# Editing a nanobody against ribosomal protein L18e

Our target is L18e, a protein of the archaeal 50S ribosomal subunit. The site is mostly helical, bringing together a stretch near the N-terminus and another near the C-terminus.

Target sequence: MTSANPLLRYASVMLERAAKEQKAPIWGVASRLLSGPTENRVAINLGRLSRIAAQDGALFVPGKVLGFGSIDKKVVVGAFSFSSSAKSKIESAGGTALTVEQFIKKYPKGSGVKLVK

Starting nanobody: QVQLVETGGGLVQTGGSLRLSCKASGRTIEFMTIGWFRQAPGKERDFVAKIFQLLGTTTYADSVKGRFTISRDNASNMVYLLMNNLKPEDTAVYYCAARLGGLLDDTEEERYNYWGQGTQVTVSS

The predicted pose of the binder on its target:
């Protein structure tokens, strides 16, 4: 039995289903990173996210986006969770912070999406 | 695979009450949205109510708000639709339906992958 957090289990199930239905391996990788051992879960600050993001790009974080640092690019970011400051800063730059389910709906095949590891 | 079985339909007088039941069986029920749709003769199938099993959040069609209540029993994987103050316009075949997910508030029938066989509700004048 993995984590007792049912929202984490829910997110990993949604990603695995998307990988199979869309034949999109990126979501399978994302599911394993999210549901695996804690050391495999991603936690990334906006400063680091900003350095790897392209203007108008799409990124998926299989974990949490933290608010330290800044981002001045317009990006669509999907993640399991965002700190309130991270969400605010992304939106202030014209971008969008999406939950896992929202992000999969927008990018079902994961085309052009950068998976943050 | 998910299977849904509706019970509780029948004939009832205007102003009366009826409770529909939907027994869900299969995998990942806890992460599903289970809802009710209805189809009156000659009409399209319309959304009635839904409940997301994980969080218990509910959504109702405007036409039934205040009269219908959707609820769940997670231990038995049952979903109930309590219909009060029934009107002749509520006459329809009622279908239990399920889909994976529930954080997107979606009421479109195309999103539902699993359907019961339906149960007839008839509201007489």

Every structure and outcome here is computed, not measured. Numbering runs sequentially along each chain, without an antibody scheme, and residues belong to the binder unless I assign them to the target. Each mutant is built on and compared with the current lead, initially the starting nanobody.

## Phe31→Val and Leu104→Gly

We begin by shrinking two side chains. Phe31 in CDR1 rests against target Arg9, Tyr10 and Val13, and Leu104 in CDR3 against target Glu101, Gln102 and Lys105. The mutant ranks far lower. It cannot be placed reliably, perhaps because it loses packing on both helices at once.

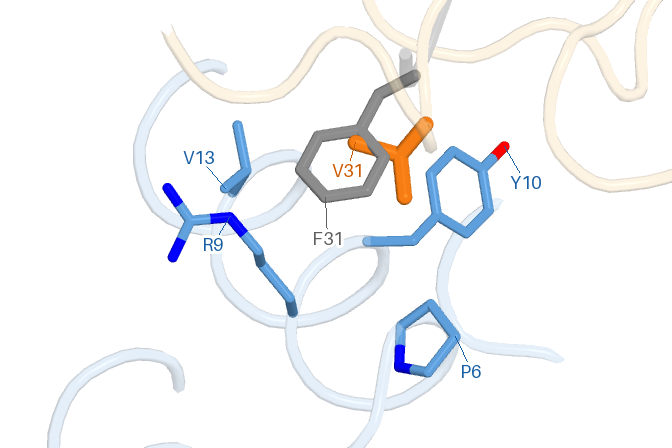
Phe31→Val, with the old side chain gray, the new one orange, and target Pro6, Arg9, Tyr10 and Val13 blue. Here and below, any dashes link polar atoms that lie close in one sampled model; the discussion ignores those that don't recur across predictions.

## Leu54→Val and Leu103→Ala

Leu54 in CDR2 and Leu103 in CDR3 both touch target Tyr10, and the Leu103 backbone hydrogen-bonds to target Glu101. Shortening them is predicted to impair binding. The pose is uncertain, but smaller side chains plausibly cover less of the tyrosine ring.

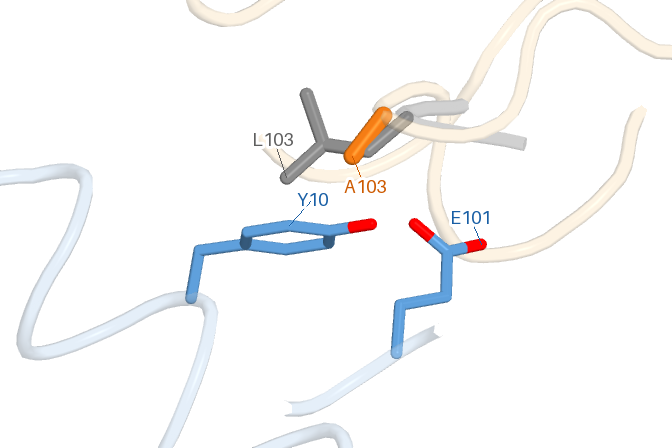
Leu103→Ala beside target Tyr10 and Glu101.

## Leu103→Asp and Thr107→Val

Now the same Leu103 beside target Tyr10 becomes an acid, while Thr107, with no stable contact, becomes valine. This mutant ranks higher and becomes the current lead. Asp103 keeps the backbone bond to target Glu101 and adds a hydrogen bond to target Thr99, a loop residue, nestling against both. That bond may outweigh repulsion from the glutamate. Val107 gains no lasting contact, though it could contribute indirectly.

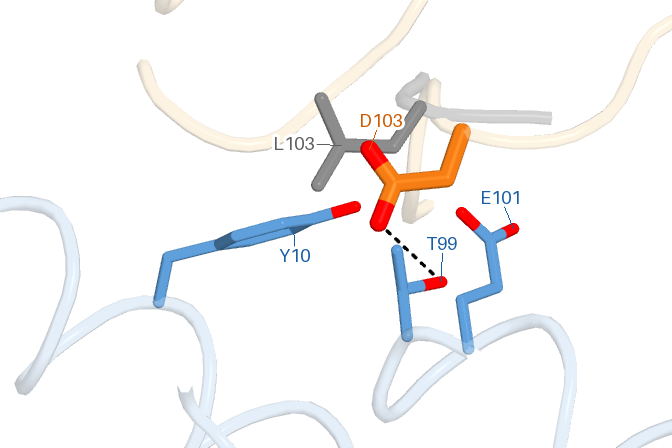
Leu103→Asp with target Tyr10, Thr99 and Glu101.

## Leu55→Pro, Leu100→Phe and Gly101→Ile

Leu55 in CDR2 grazes target Leu7. In CDR3, Leu100 lies against target Val13, Met14 and Arg17, and Gly101 brushes target Tyr10, Met14 and Glu101. The combination is predicted to be strongly deleterious. No dependable pose emerges; the added bulk may crowd the helix, or proline may distort CDR2.

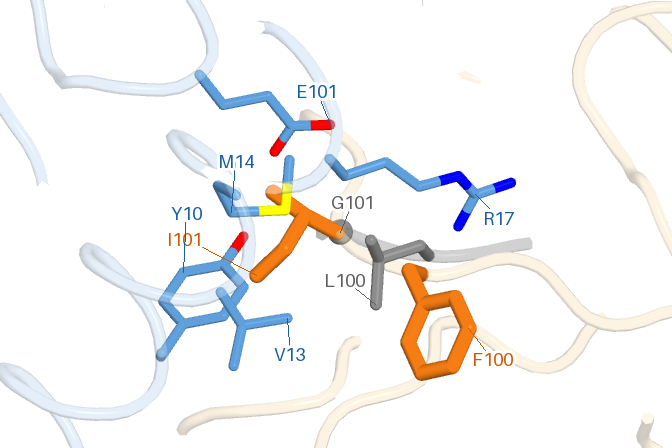
Leu100→Phe and Gly101→Ile, overlaid on the earlier pose, with target Tyr10, Val13, Met14, Arg17 and Glu101.

## Leu55→Phe, Asp103→Glu and Asn113→His

Leu55 skims target Leu7, Asp103 bonds to target Thr99 and Glu101, and Asn113 in CDR3 has no regular partner. The result is far inferior by the score, with no trustworthy placement. A longer acid might overshoot the threonine, but we cannot separate the three edits.

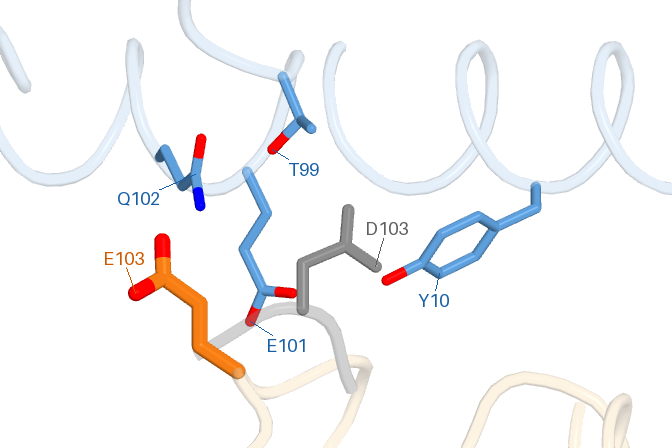
Asp103→Glu, overlaid on the earlier pose, with target Tyr10, Thr99, Glu101 and Gln102.

## Leu100→Glu, Leu104→Ile and Asp106→Ser

Leu100 covers the patch around target Met14, Leu104 leans on the other helix, and Asp106 forms a salt bridge with target Lys105. These edits are predicted to impair binding severely. The pose is unresolved. Placing a charge on a largely nonpolar patch while removing a salt bridge could explain the loss.

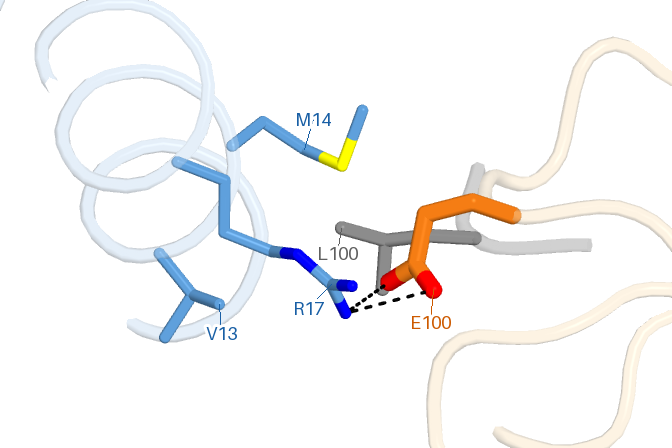
Leu100→Glu with target Val13, Met14 and Arg17.

## Leu55→Phe and Gly102→Leu

Leu55 only just reaches target Leu7, whereas Gly102 in CDR3 hydrogen-bonds through its backbone to target Tyr10 and Glu101. This pair ranks much lower and yields no reliable pose. Glycine fits tight spaces and unusual backbone angles, and those bonds may depend on that.

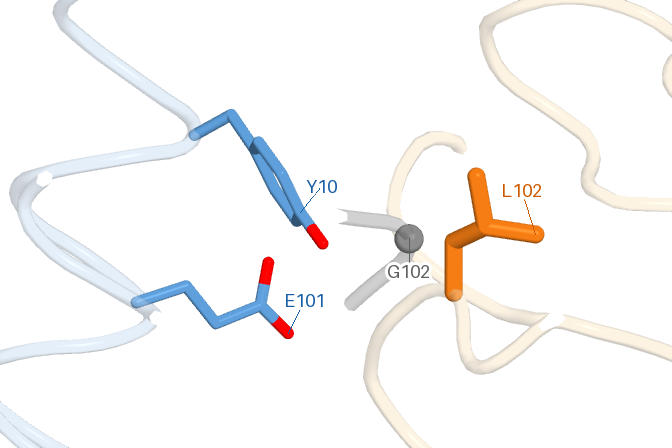
Gly102→Leu beside target Tyr10 and Glu101.

## Asp103→Leu, Leu104→Asn and Asn113→Asp

Asp103 bonds to target Thr99, Leu104 lies along target Glu101, Gln102 and Lys105, and Asn113 is unengaged. The mutant is predicted to be deleterious. Leu103 returns to target Tyr10, Asn104 hydrogen-bonds to target Glu101, and Asp113 forms a salt bridge with target Arg17. These gains apparently fail to repay the lost threonine bond and Leu104 packing.

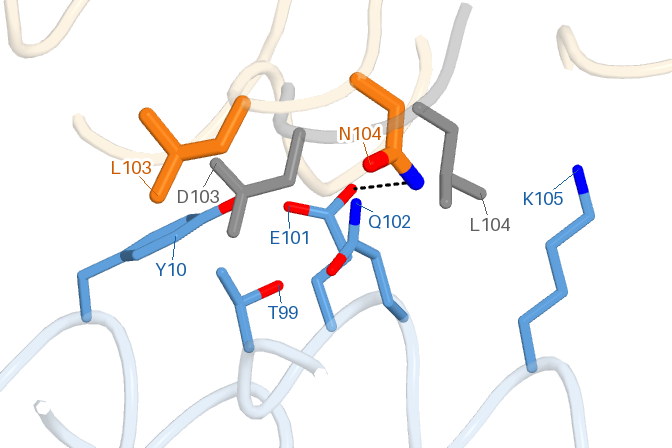
Asp103→Leu and Leu104→Asn with target Tyr10, Thr99, Glu101, Gln102 and Lys105.

## Gly102→Phe and Asp103→Glu

Together, Gly102 and Asp103 hydrogen-bond to target Tyr10, Thr99 and Glu101. Enlarging both gives a mutant that ranks far lower. Glu103 pairs with target Lys105, but Phe102 merely brushes target Tyr10 and Glu101. Elsewhere, Arg99 loses its salt bridge to target Glu101, and Leu104 leaves target Glu101 and Gln102, suggesting that the loop is displaced.

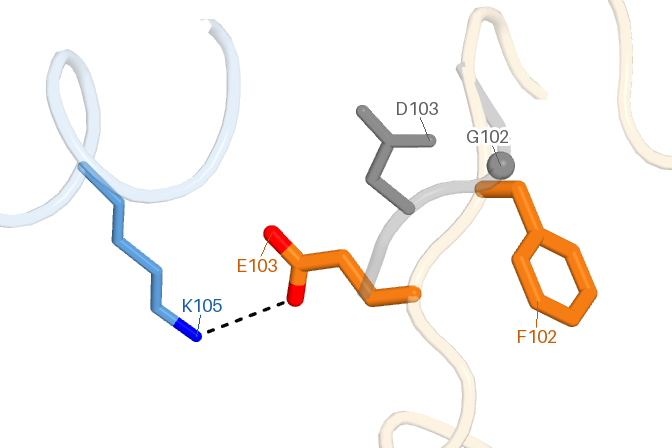
Gly102→Phe and Asp103→Glu with target Lys105, the old binder overlaid on the new pose.

## Phe31→Ile, Arg99→Tyr and Gly101→Gln

Phe31 covers target Arg9, Tyr10 and Val13, Arg99 pairs with target Glu101, and Gly101 lightly touches both helices. The edits are predicted to be highly deleterious. Without a credible pose, I can only suggest the missing ring at 31, the lost charge pair or crowding at 101.

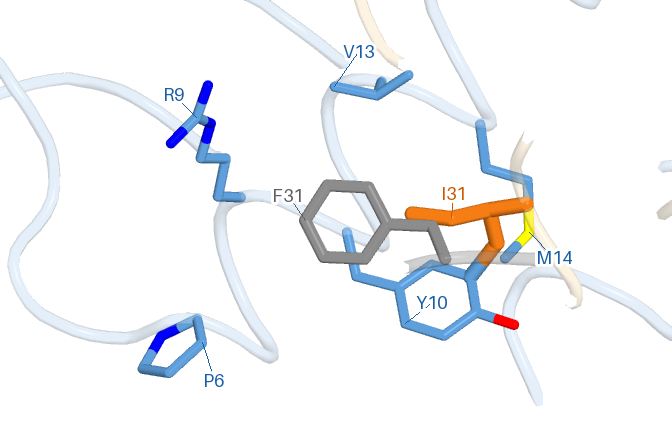
Phe31→Ile with target Pro6, Arg9, Tyr10, Val13 and Met14.

## Leu54→Trp, Leu100→Ser and Gly101→Arg

Leu54 meets target Tyr10, Leu100 spans target Val13, Met14 and Arg17, and Gly101 makes glancing contacts nearby. By the score, this mutant is greatly inferior. Its placement is uncertain, possibly because serine gives up nonpolar packing while two large side chains compete for room.

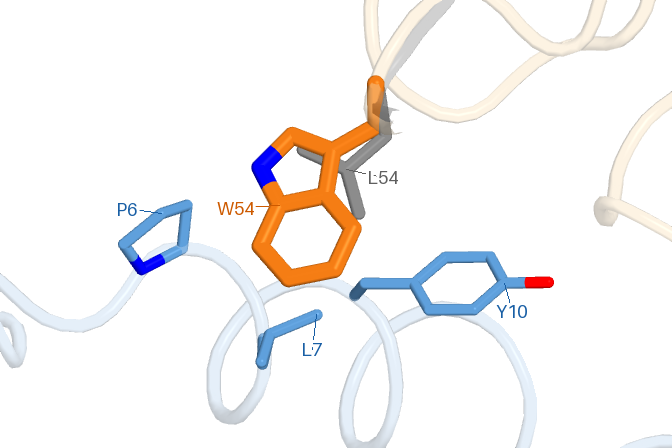
Leu54→Trp, overlaid on the earlier pose, with target Pro6, Leu7 and Tyr10.

## Phe31→Leu, Gly102→Leu and Asn113→Lys

Phe31 and Gly102 both engage target Tyr10, by packing and by backbone bonding respectively; Asn113 has no fixed contact. The mutant ranks far below the current lead, and no clear pose forms. Disturbing two partners of the tyrosine is one plausible cause.

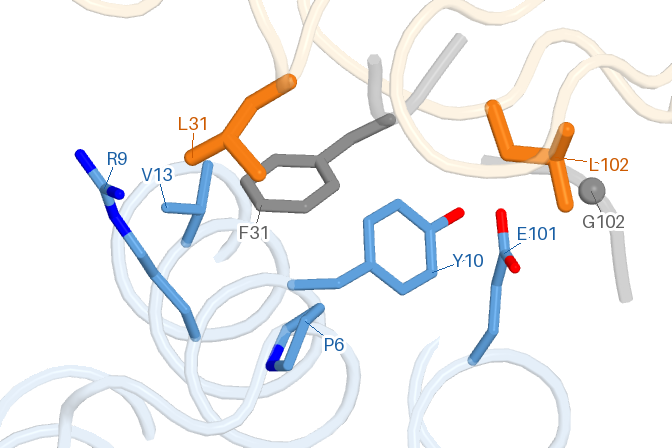
Phe31→Leu and Gly102→Leu with target Pro6, Arg9, Tyr10, Val13 and Glu101.

## Thr28→Ile and Glu109→Pro

Neither Thr28 in CDR1 nor Glu109 in CDR3 consistently touches the target. The pair is predicted to improve binding, and both edits join the current lead. Ile28 just grazes target Val13 and Arg17, while Pro109 stays unengaged. Such light contacts explain little; proline might help by stiffening the loop.

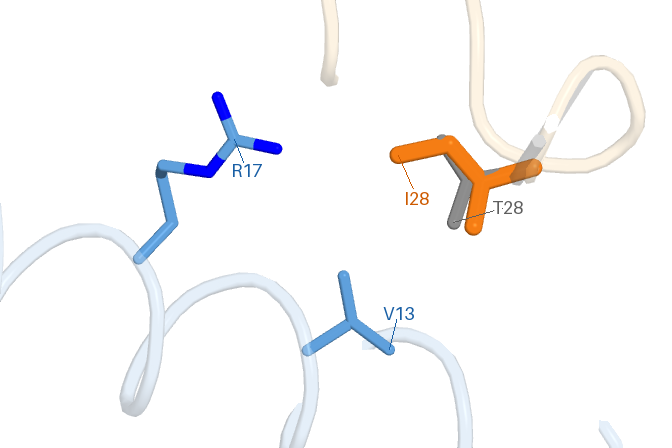
Thr28→Ile beside target Val13 and Arg17.

## Gly102→Arg and Asp103→Leu

We return to Gly102 and Asp103, with their bonds to target Tyr10, Thr99 and Glu101. This mutant ranks lower. Arg102 keeps the backbone bond to target Tyr10 and forms a salt bridge with target Glu101, but Arg99 loses its own bridge there. Leu103 finds no stable contact, and Leu104 slips off target Glu101 and Gln102. The new charge pair seems to come at its neighbors' expense.

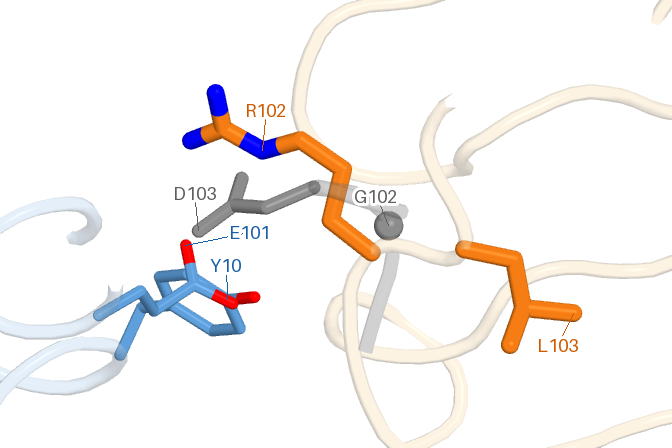
Gly102→Arg and Asp103→Leu with target Tyr10 and Glu101, the old binder overlaid on the new pose.

## Phe31→Leu and Gly102→Leu

Leucines again replace the ring and the glycine that meet target Tyr10, now with Asn113 unchanged. Predicted binding is sharply impaired, and the pose remains undetermined. So the earlier drop does not require Lys113, although we cannot apportion it between the leucines.

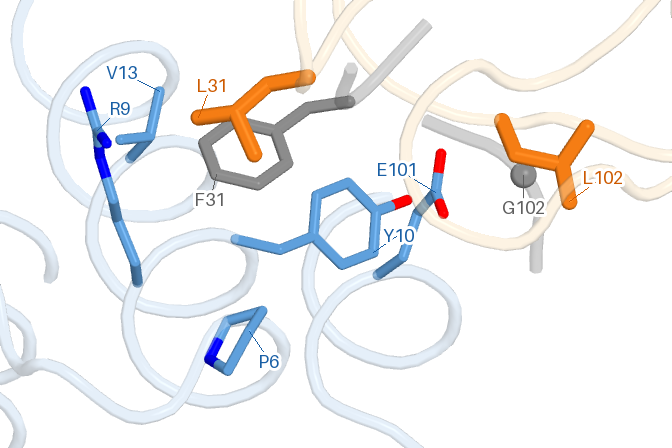
Phe31→Leu and Gly102→Leu near target Pro6, Arg9, Tyr10, Val13 and Glu101.

## Met32→Phe, Gln53→Leu and Asn113→Asp

These residues, one from each CDR, all lack a persistent target contact. The mutant is superior by the score, and all three edits are kept. Phe32 and Leu53 remain unengaged, while Asp113 again forms a salt bridge with target Arg17, this time with Asp103 and Leu104 intact. That bridge is the likeliest explanation, though no mutant isolates it.

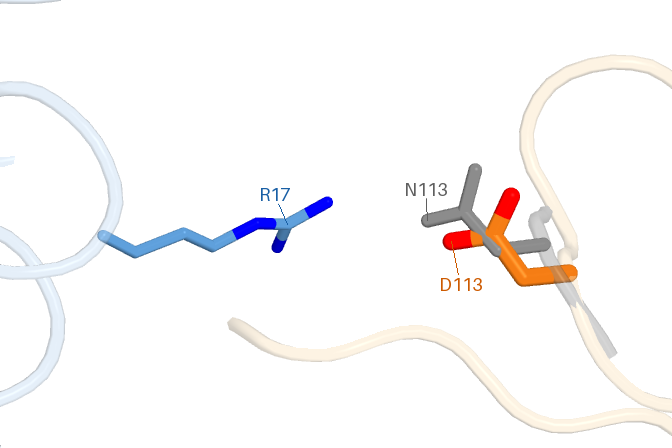
Asn113→Asp beside target Arg17.

## What this target wants

The best design carries Thr28→Ile, Met32→Phe, Gln53→Leu, Leu103→Asp, Thr107→Val, Glu109→Pro and Asn113→Asp. It ranks far higher than the start, with a confidently predicted interface.

Final sequence: QVQLVETGGGLVQTGGSLRLSCKASGRIIEFFTIGWFRQAPGKERDFVAKIFLLLGTTTYADSVKGRFTISRDNASNMVYLLMNNLKPEDTAVYYCAARLGGDLDDVEPERYDYWGQGTQVTVSS

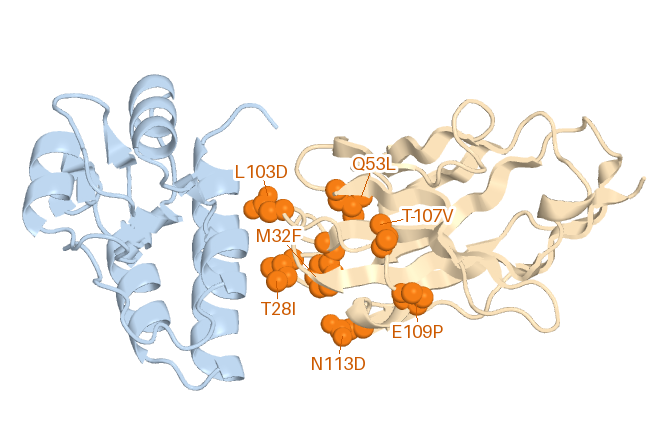
The final complex, with the target pale blue, the binder pale orange and the changed side chains as orange spheres.

The predictions favor nonpolar cover for both helices: Phe31, Phe52 and Leu54 around target Tyr10, Leu100 against target Met14 and Arg17, and Leu104 along target Glu101, Gln102 and Lys105. Within CDR3, they favor glycine at 102 for its backbone bonds and aspartate at 103 to reach target Thr99. Complementary charges complete the interface, with Glu30 facing target Arg9, Arg99 facing target Glu101, and Asp113 facing target Arg17.

Because the edits always come in groups, each preference is an inference. With that caution, the predictions argue against adding bulk at binder positions 101 and 102, trimming the nonpolar contacts or making them polar, and gaining a salt bridge at the cost of established CDR3 contacts.